# Nanobody variants against a bacterial ArsR family transcriptional regulator

The target, a bacterial ArsR family transcriptional regulator: MRFDELIHQPTRLRIMAYLRGLGTEAQVEFGTLQKALELTEGNLSRHLSKLEEAGYVAIEKGYSGKRPRTWIRLTGTGADAFDRHLAALEALAQQARSQRAPTENRSREETHEDR

The starting nanobody: EVQLLESGGGLVQAGDSLRLSCAASGRTFRNYFMGWFRQAPGKEREFVAAINWSGSRTYYADSVKGRFTISRDNAKNTVYLQMNSLKPEDTAIYYCAAIRDVAIRRYREAEQYNYWGQGTQVTVSS

Predicted starting complex, target first:
Amino acid sequence: MRFDELIHQPTRLRIMAYLRGLGTEAQVEFGTLQKALELTEGNLSRHLSKLEEAGYVAIEKGYSGKRPRTWIRLTGTGADAFDRHLAALEALAQQARSQRAPTENRSREETHEDR
Amino acid sequence: EVQLLESGGGLVQAGDSLRLSCAASGRTFRNYFMGWFRQAPGKEREFVAAINWSGSRTYYADSVKGRFTISRDNAKNTVYLQMNSLKPEDTAIYYCAAIRDVAIRRYREAEQYNYWGQGTQVTVSS
């Protein structure tokens, strides 16, 4: 199992999870992302720069009227990296559950469980 | 707050090209994320193409990718849709639309667009 060290940092994990939930065809304005994650401007900007350097996010600067605005989206590369990281976490969780109850449930029996 | 007016529709034969224009009125056209949608009779309105405010990024539905090109001229407050290699399946009313002042943009979703033109008919005969 291999985790992505860039994504596994708590703040970047939260950023990537939020953006993954929006999908790669959605863009979020910087201030909206900042408020949703309860981050300072400097903290968010620093982590976004690291994610952009890795190619995981794309940052687009523009305007609303004369006001500068910044927009963030998840790239396809970032989505794939996050999905692999999440799969690694899920595999670890599944392994822990299997060690406690080492057999899958059946039945049909099952169940009568199947009740 | 912005008004959109499409033009350039018409009747053409399969394989022909056609260019649609969308003239925008308003003070801050360059601030709008713009899109084209189309609606055939009895069908839901579907996404065709979108372009960001500067024109540096464009997006296309799979069904038109490689055949249609969206562009914009901010000096003329106009968005264009160049449609090449037209097919009968492209027959629809084509709508120009704009997004402004949303925190999250989902450019394929018609519900995200605040402003719409009246539409222009494109008919492609075999």

All structures and outcomes here are predictions from a model, and none has been checked by experiment.

## CDR3 and CDR2 beside target residues 22 to 28

What does I104->A do in the binder's CDR3 (numbered sequentially along the chain)? The variant is predicted to bind worse than its parent, the starting design. I104 rests against the target's L22 and V28, and alanine is probably too short to cover this hydrophobic patch. The variant cannot be placed reliably on the target, so its own contacts are unknown.

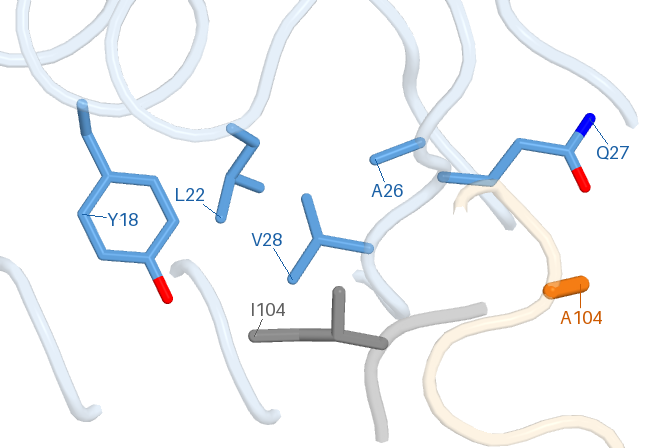
I104->A laid onto the parent's pose, with the old side chain gray, the new one orange and target residues Y18, L22, A26, Q27 and V28 blue. Throughout, dashed lines are the polar contacts of just the one model drawn; some don't hold up in repeat predictions, and the text doesn't count them.

How does Y59->L fare in CDR2? Computed binding goes down. The parent's tyrosine forms a hydrogen bond with target Q27, which a leucine side chain cannot make. With no dependable model of the new complex, it is unclear whether that loss is the cause.

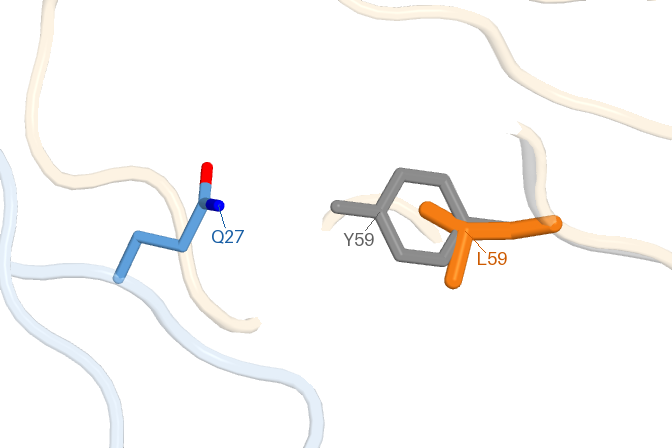
Y59->L overlaid on the parent's pose, with target Q27.

What about Y107->H in CDR3? Predicted affinity is lower. Y107 lies against E25 in a target loop, and the smaller, more polar histidine ring may suit that spot less well. The variant's placement is too uncertain to confirm this.

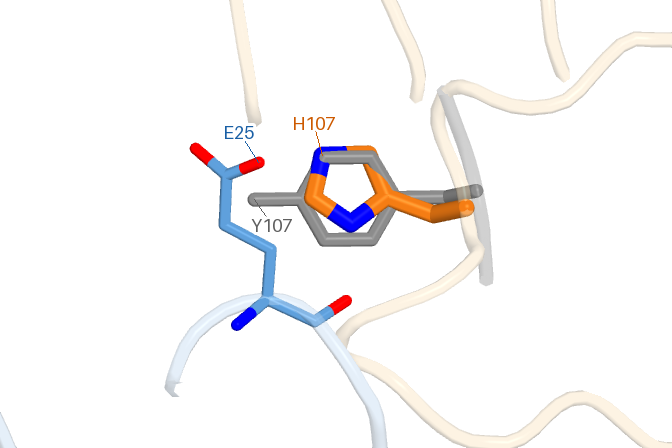
Y107->H overlaid on the parent's pose, with target E25.

What follows from Y59->F, which removes only the hydroxyl? This variant is expected to be a weaker binder, and it has no clear binding arrangement. Phenylalanine cannot supply the hydrogen bond to target Q27, and the ring alone is apparently no substitute for tyrosine.

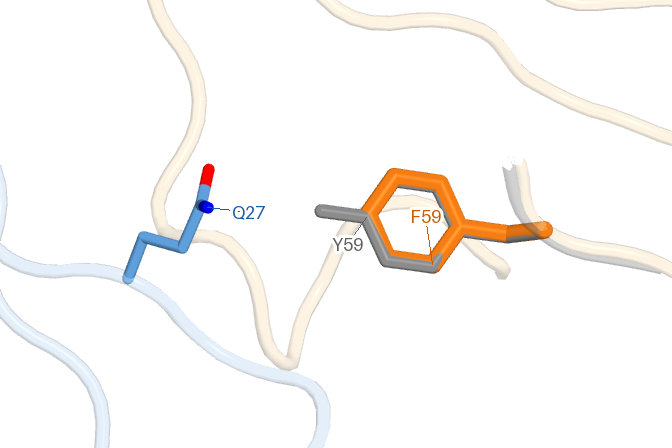
Y59->F overlaid on the parent's pose, with target Q27.

And Y59->V? Predicted affinity is about the same, so the starting design remains the parent. Valine gives up the bond to target Q27 and only grazes target E25. Elsewhere, binder Y107 gains a hydrogen bond to Q27, binder W53 gains one to the backbone of target K61, and binder R57 settles against target R73. These contacts may compensate, which suggests that the tyrosine's hydrogen bond is dispensable.

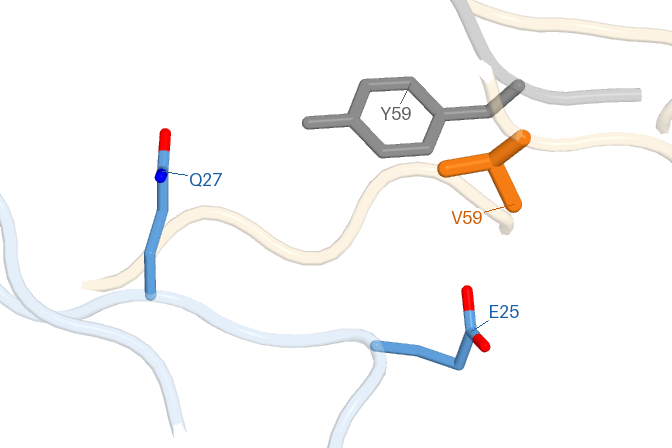
Y59->V, with target E25 and Q27.

## The CDR2 loop

What happens with S54->N? Computed binding goes up sharply, and the variant becomes the parent. Neither serine nor asparagine keeps a steady contact with the target. The neighbouring binder residue W53, however, gains a hydrogen bond to the backbone of target K61 and a contact with target Y63. Asparagine often stabilizes tight turns, so it may act indirectly, shaping the loop that presents the tryptophan.

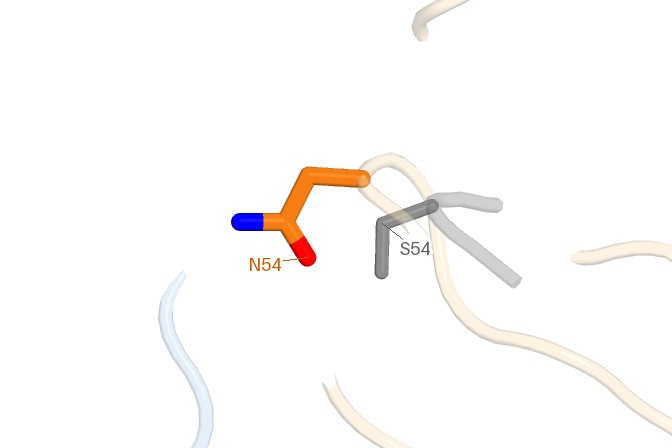
S54->N, with no target residue near enough to be drawn.

## Along CDR3

How does R105->M compare with this parent? It is predicted to bind better and is carried forward. Methionine keeps the main-chain hydrogen bond with target Q27 and the contact with target W71, while giving up arginine's other contacts with Q27 and its salt bridge to target E60. A flexible, nonpolar side chain plausibly suits the surface of a tryptophan.

The surroundings shift too. Binder W53 gains contact with target W71, binder I104 with target L22, and binder R100 forms a backbone hydrogen bond with target G65. Meanwhile binder N31 and W53 lose their bonds to the target backbone at G65 and K61, and binder N52 no longer lies against E60. The benefit may therefore reflect the whole rearrangement.

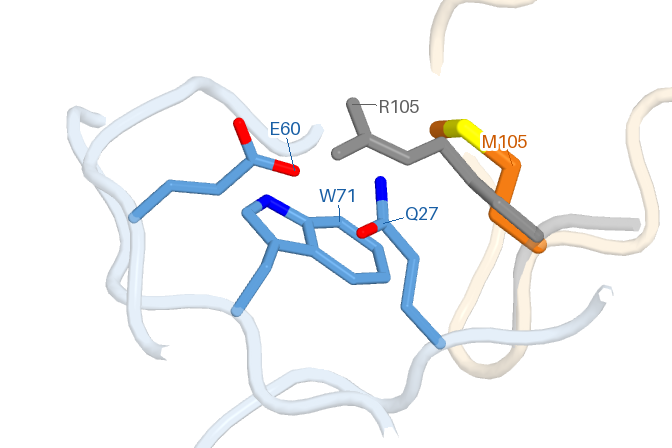
R105->M, with target Q27, E60 and W71.

Does V102->S make a difference? Predicted affinity is lower, so valine stays. Either residue uses its backbone to bond with target S64, but in the variant the adjacent binder D101 loses its own hydrogen bond to S64. The branched valine may hold this stretch of the loop in position better than serine does.

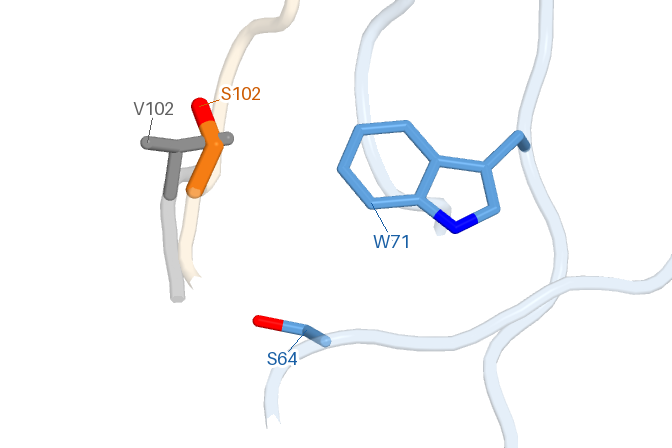
V102->S, with target S64 and W71.

What if S56->R in CDR2 comes together with R100->A and A103->Q in CDR3? The variant is expected to be a stronger binder, and all three replacements pass into the parent. Position 56 has no lasting target contact before or after. Q103, like the alanine it replaces, pairs its backbone with target E29 and leans on target T32.

A100 keeps the backbone bond with target G65. It loses arginine's packing against that glycine, but also removes a positive charge close to target K66. Less repulsion is a plausible explanation, although no single replacement can be credited.

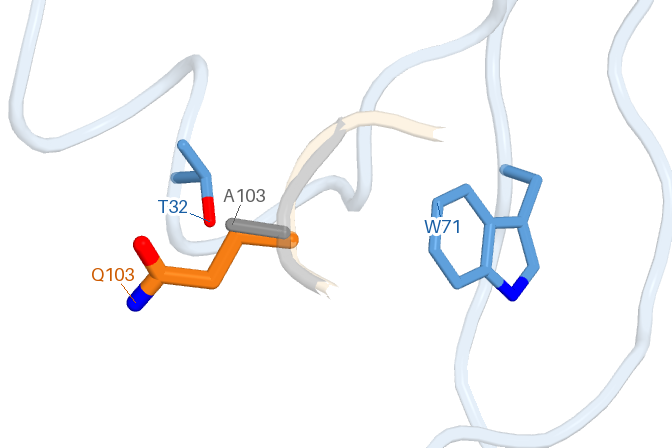
A103->Q, with target T32 and W71.

What is the effect of I104->L, an exchange of isomers? Computed binding goes down steeply, and isoleucine is retained. Leucine still touches target L22 and V28, and binder R57 even gains a salt bridge with target E60, so the contacts do not explain the drop. The patch may be sensitive to exactly where the side chain branches.

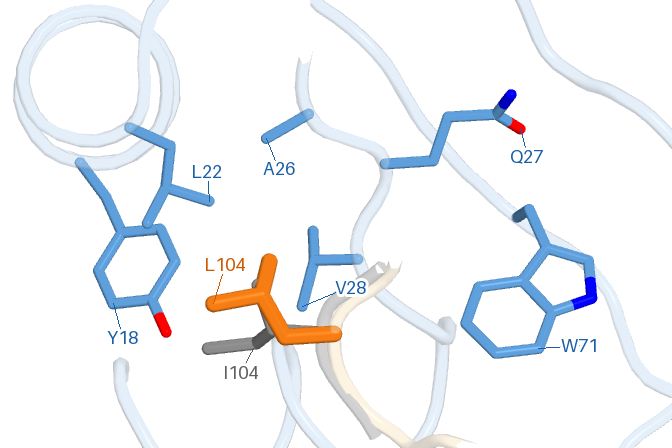
I104->L, with target residues including Y18, L22, V28 and W71.

Where does Y107->I leave the design? Predicted affinity is essentially unchanged, and the parent keeps its tyrosine. Isoleucine only brushes target E25, where the ring lies snugly, and binder R106 loses contact with target A26. These contacts seem to contribute little in this parent.

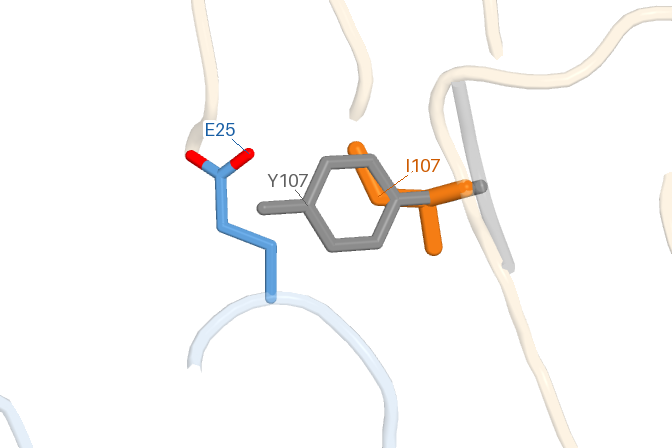
Y107->I, with target E25.

## CDR2 beside the target's strands

What does Y59->I do? The variant is predicted to bind better and becomes the parent. By now Y59 has only faint contact with target Q27, E60 and R73, and isoleucine just skims target E25. The gains appear at binder R57, which adds a hydrogen bond to Q27, a salt bridge to E60 and packing against R73.

Isoleucine and valine both branch at the first side-chain carbon, a shape that favors strands and may help position R57. That would fit the poorer predictions for leucine and phenylalanine, though the earlier replacements here have a different parent.

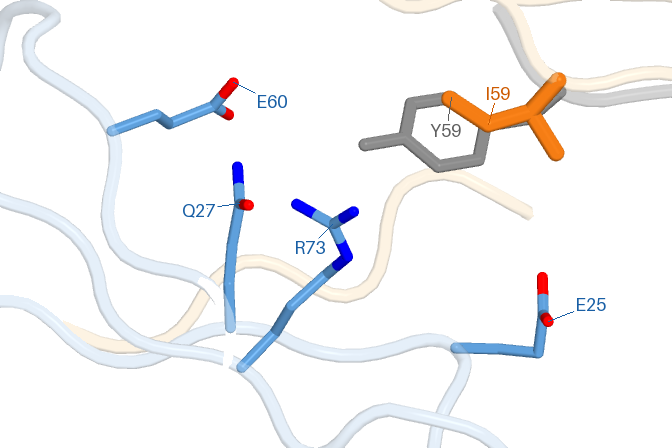
Y59->I, with target E25, Q27, E60 and R73.

## CDR3 against the target's loops and helix

How does the design respond to Y107->S? Computed binding stays about level, and the replacement is not adopted. In this parent the tyrosine both lies against target E25 and forms a hydrogen bond with it, whereas serine hardly reaches it. As with isoleucine, the ring appears optional, so histidine's poorer result probably involves something besides losing tyrosine's contacts.

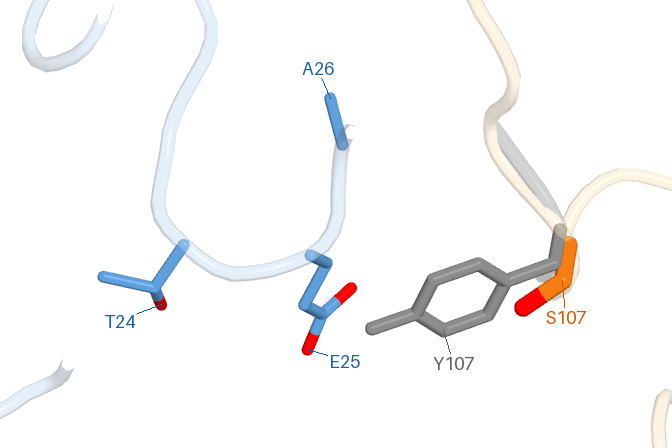
Y107->S, with target T24, E25 and A26.

What comes of I104->H? It is predicted to bind worse, leaving the parent as it is. Histidine keeps contact with target L22 and V28 and adds both packing and a hydrogen bond with target Y18, while binder R106 loses its contact with target A26. Putting a polar ring on a hydrophobic patch may cost more than the new bond returns.

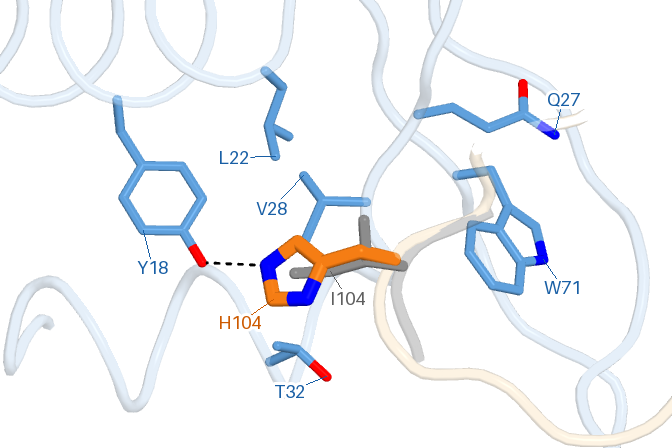
I104->H, with target residues including Y18, L22 and V28.

How does A100->L turn out? Predicted affinity is much lower, so alanine stays. The backbone bond with target G65 disappears, leucine finds no stable contact in its place, and binder R57 loses its salt bridge to target E60. Size alone is an unlikely cause, since arginine also makes the backbone bond. Leucine's branched bulk near the main chain may be harder to accommodate.

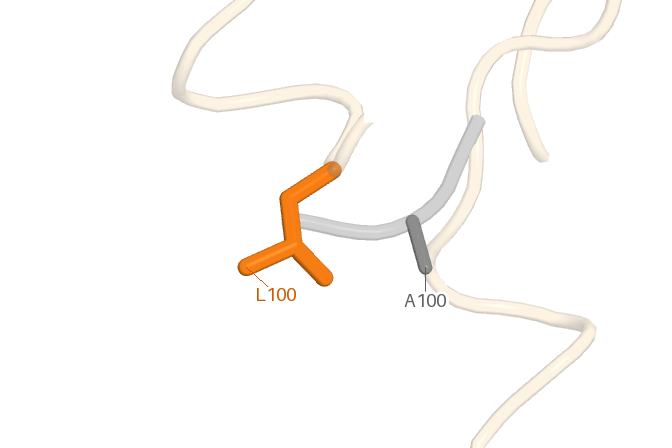
A100->L, with no target residue near enough to be drawn.

What does M105->Q change? The variant is expected to be a far weaker binder, and methionine is kept. Glutamine preserves the backbone bond with target Q27 and the contact with target W71, but trades packing against Q27 for another hydrogen bond to it. Arginine also bonds to Q27 and also trails methionine, suggesting that nonpolar surface matters more here than an extra polar link.

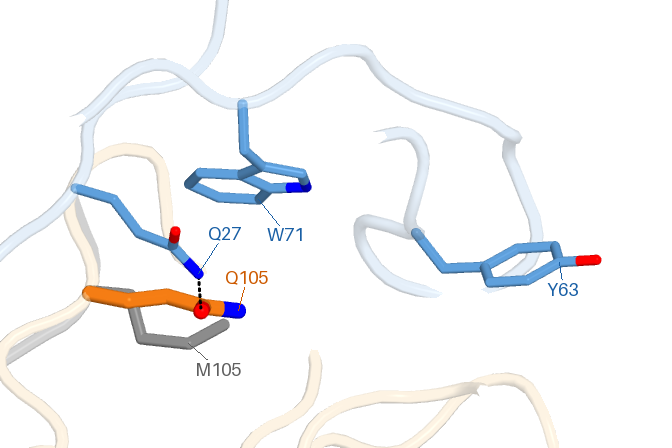
M105->Q, with target Q27, Y63 and W71.

## The whole interface

The best design carries S54->N, S56->R, Y59->I, R100->A, A103->Q and R105->M. It is predicted to bind far better than the starting nanobody, and its interface is modelled with confidence.

Its sequence: EVQLLESGGGLVQAGDSLRLSCAASGRTFRNYFMGWFRQAPGKEREFVAAINWNGRRTIYADSVKGRFTISRDNAKNTVYLQMNSLKPEDTAIYYCAAIADVQIMRYREAEQYNYWGQGTQVTVSS

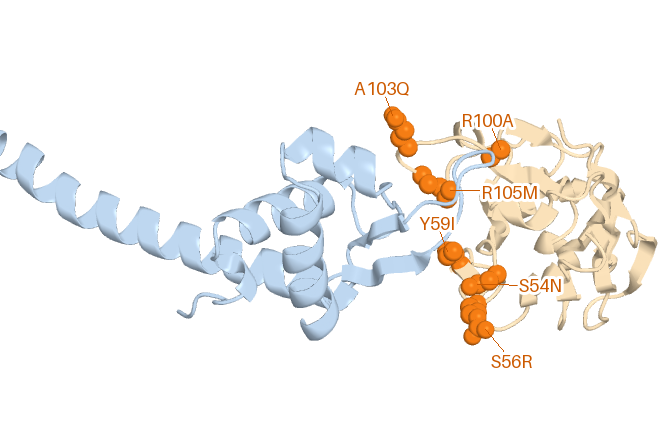
The final complex, with the target pale blue, the binder pale orange and the side chains that differ from the start as orange spheres.

What does this target want from a binder? The predictions favor a CDR3 held by backbone hydrogen bonds, from binder positions 100, 102, 103 and 105 to target G65, S64, E29 and Q27 respectively. Among the side chains tried, they prefer isoleucine at 104 against target L22 and V28, methionine at 105 against target W71, and valine at 102. Small, uncharged alanine fits at 100 near target K66, though its advantage over arginine is not isolated. Binder R108 supplies a salt bridge to target E25 but is never varied.

In CDR2, the modelled contacts come mainly from W53, against target E60, G62, Y63 and W71, and from R57, against target Q27, E60 and R73. The predictions favor asparagine at 54 and isoleucine at 59, apparently as support for those two residues.

They disfavor alanine, leucine or histidine at binder position 104, glutamine at 105, leucine at 100, serine at 102, and leucine or phenylalanine at 59. Position 107 is more forgiving, with only histidine faring worse among the replacements tried.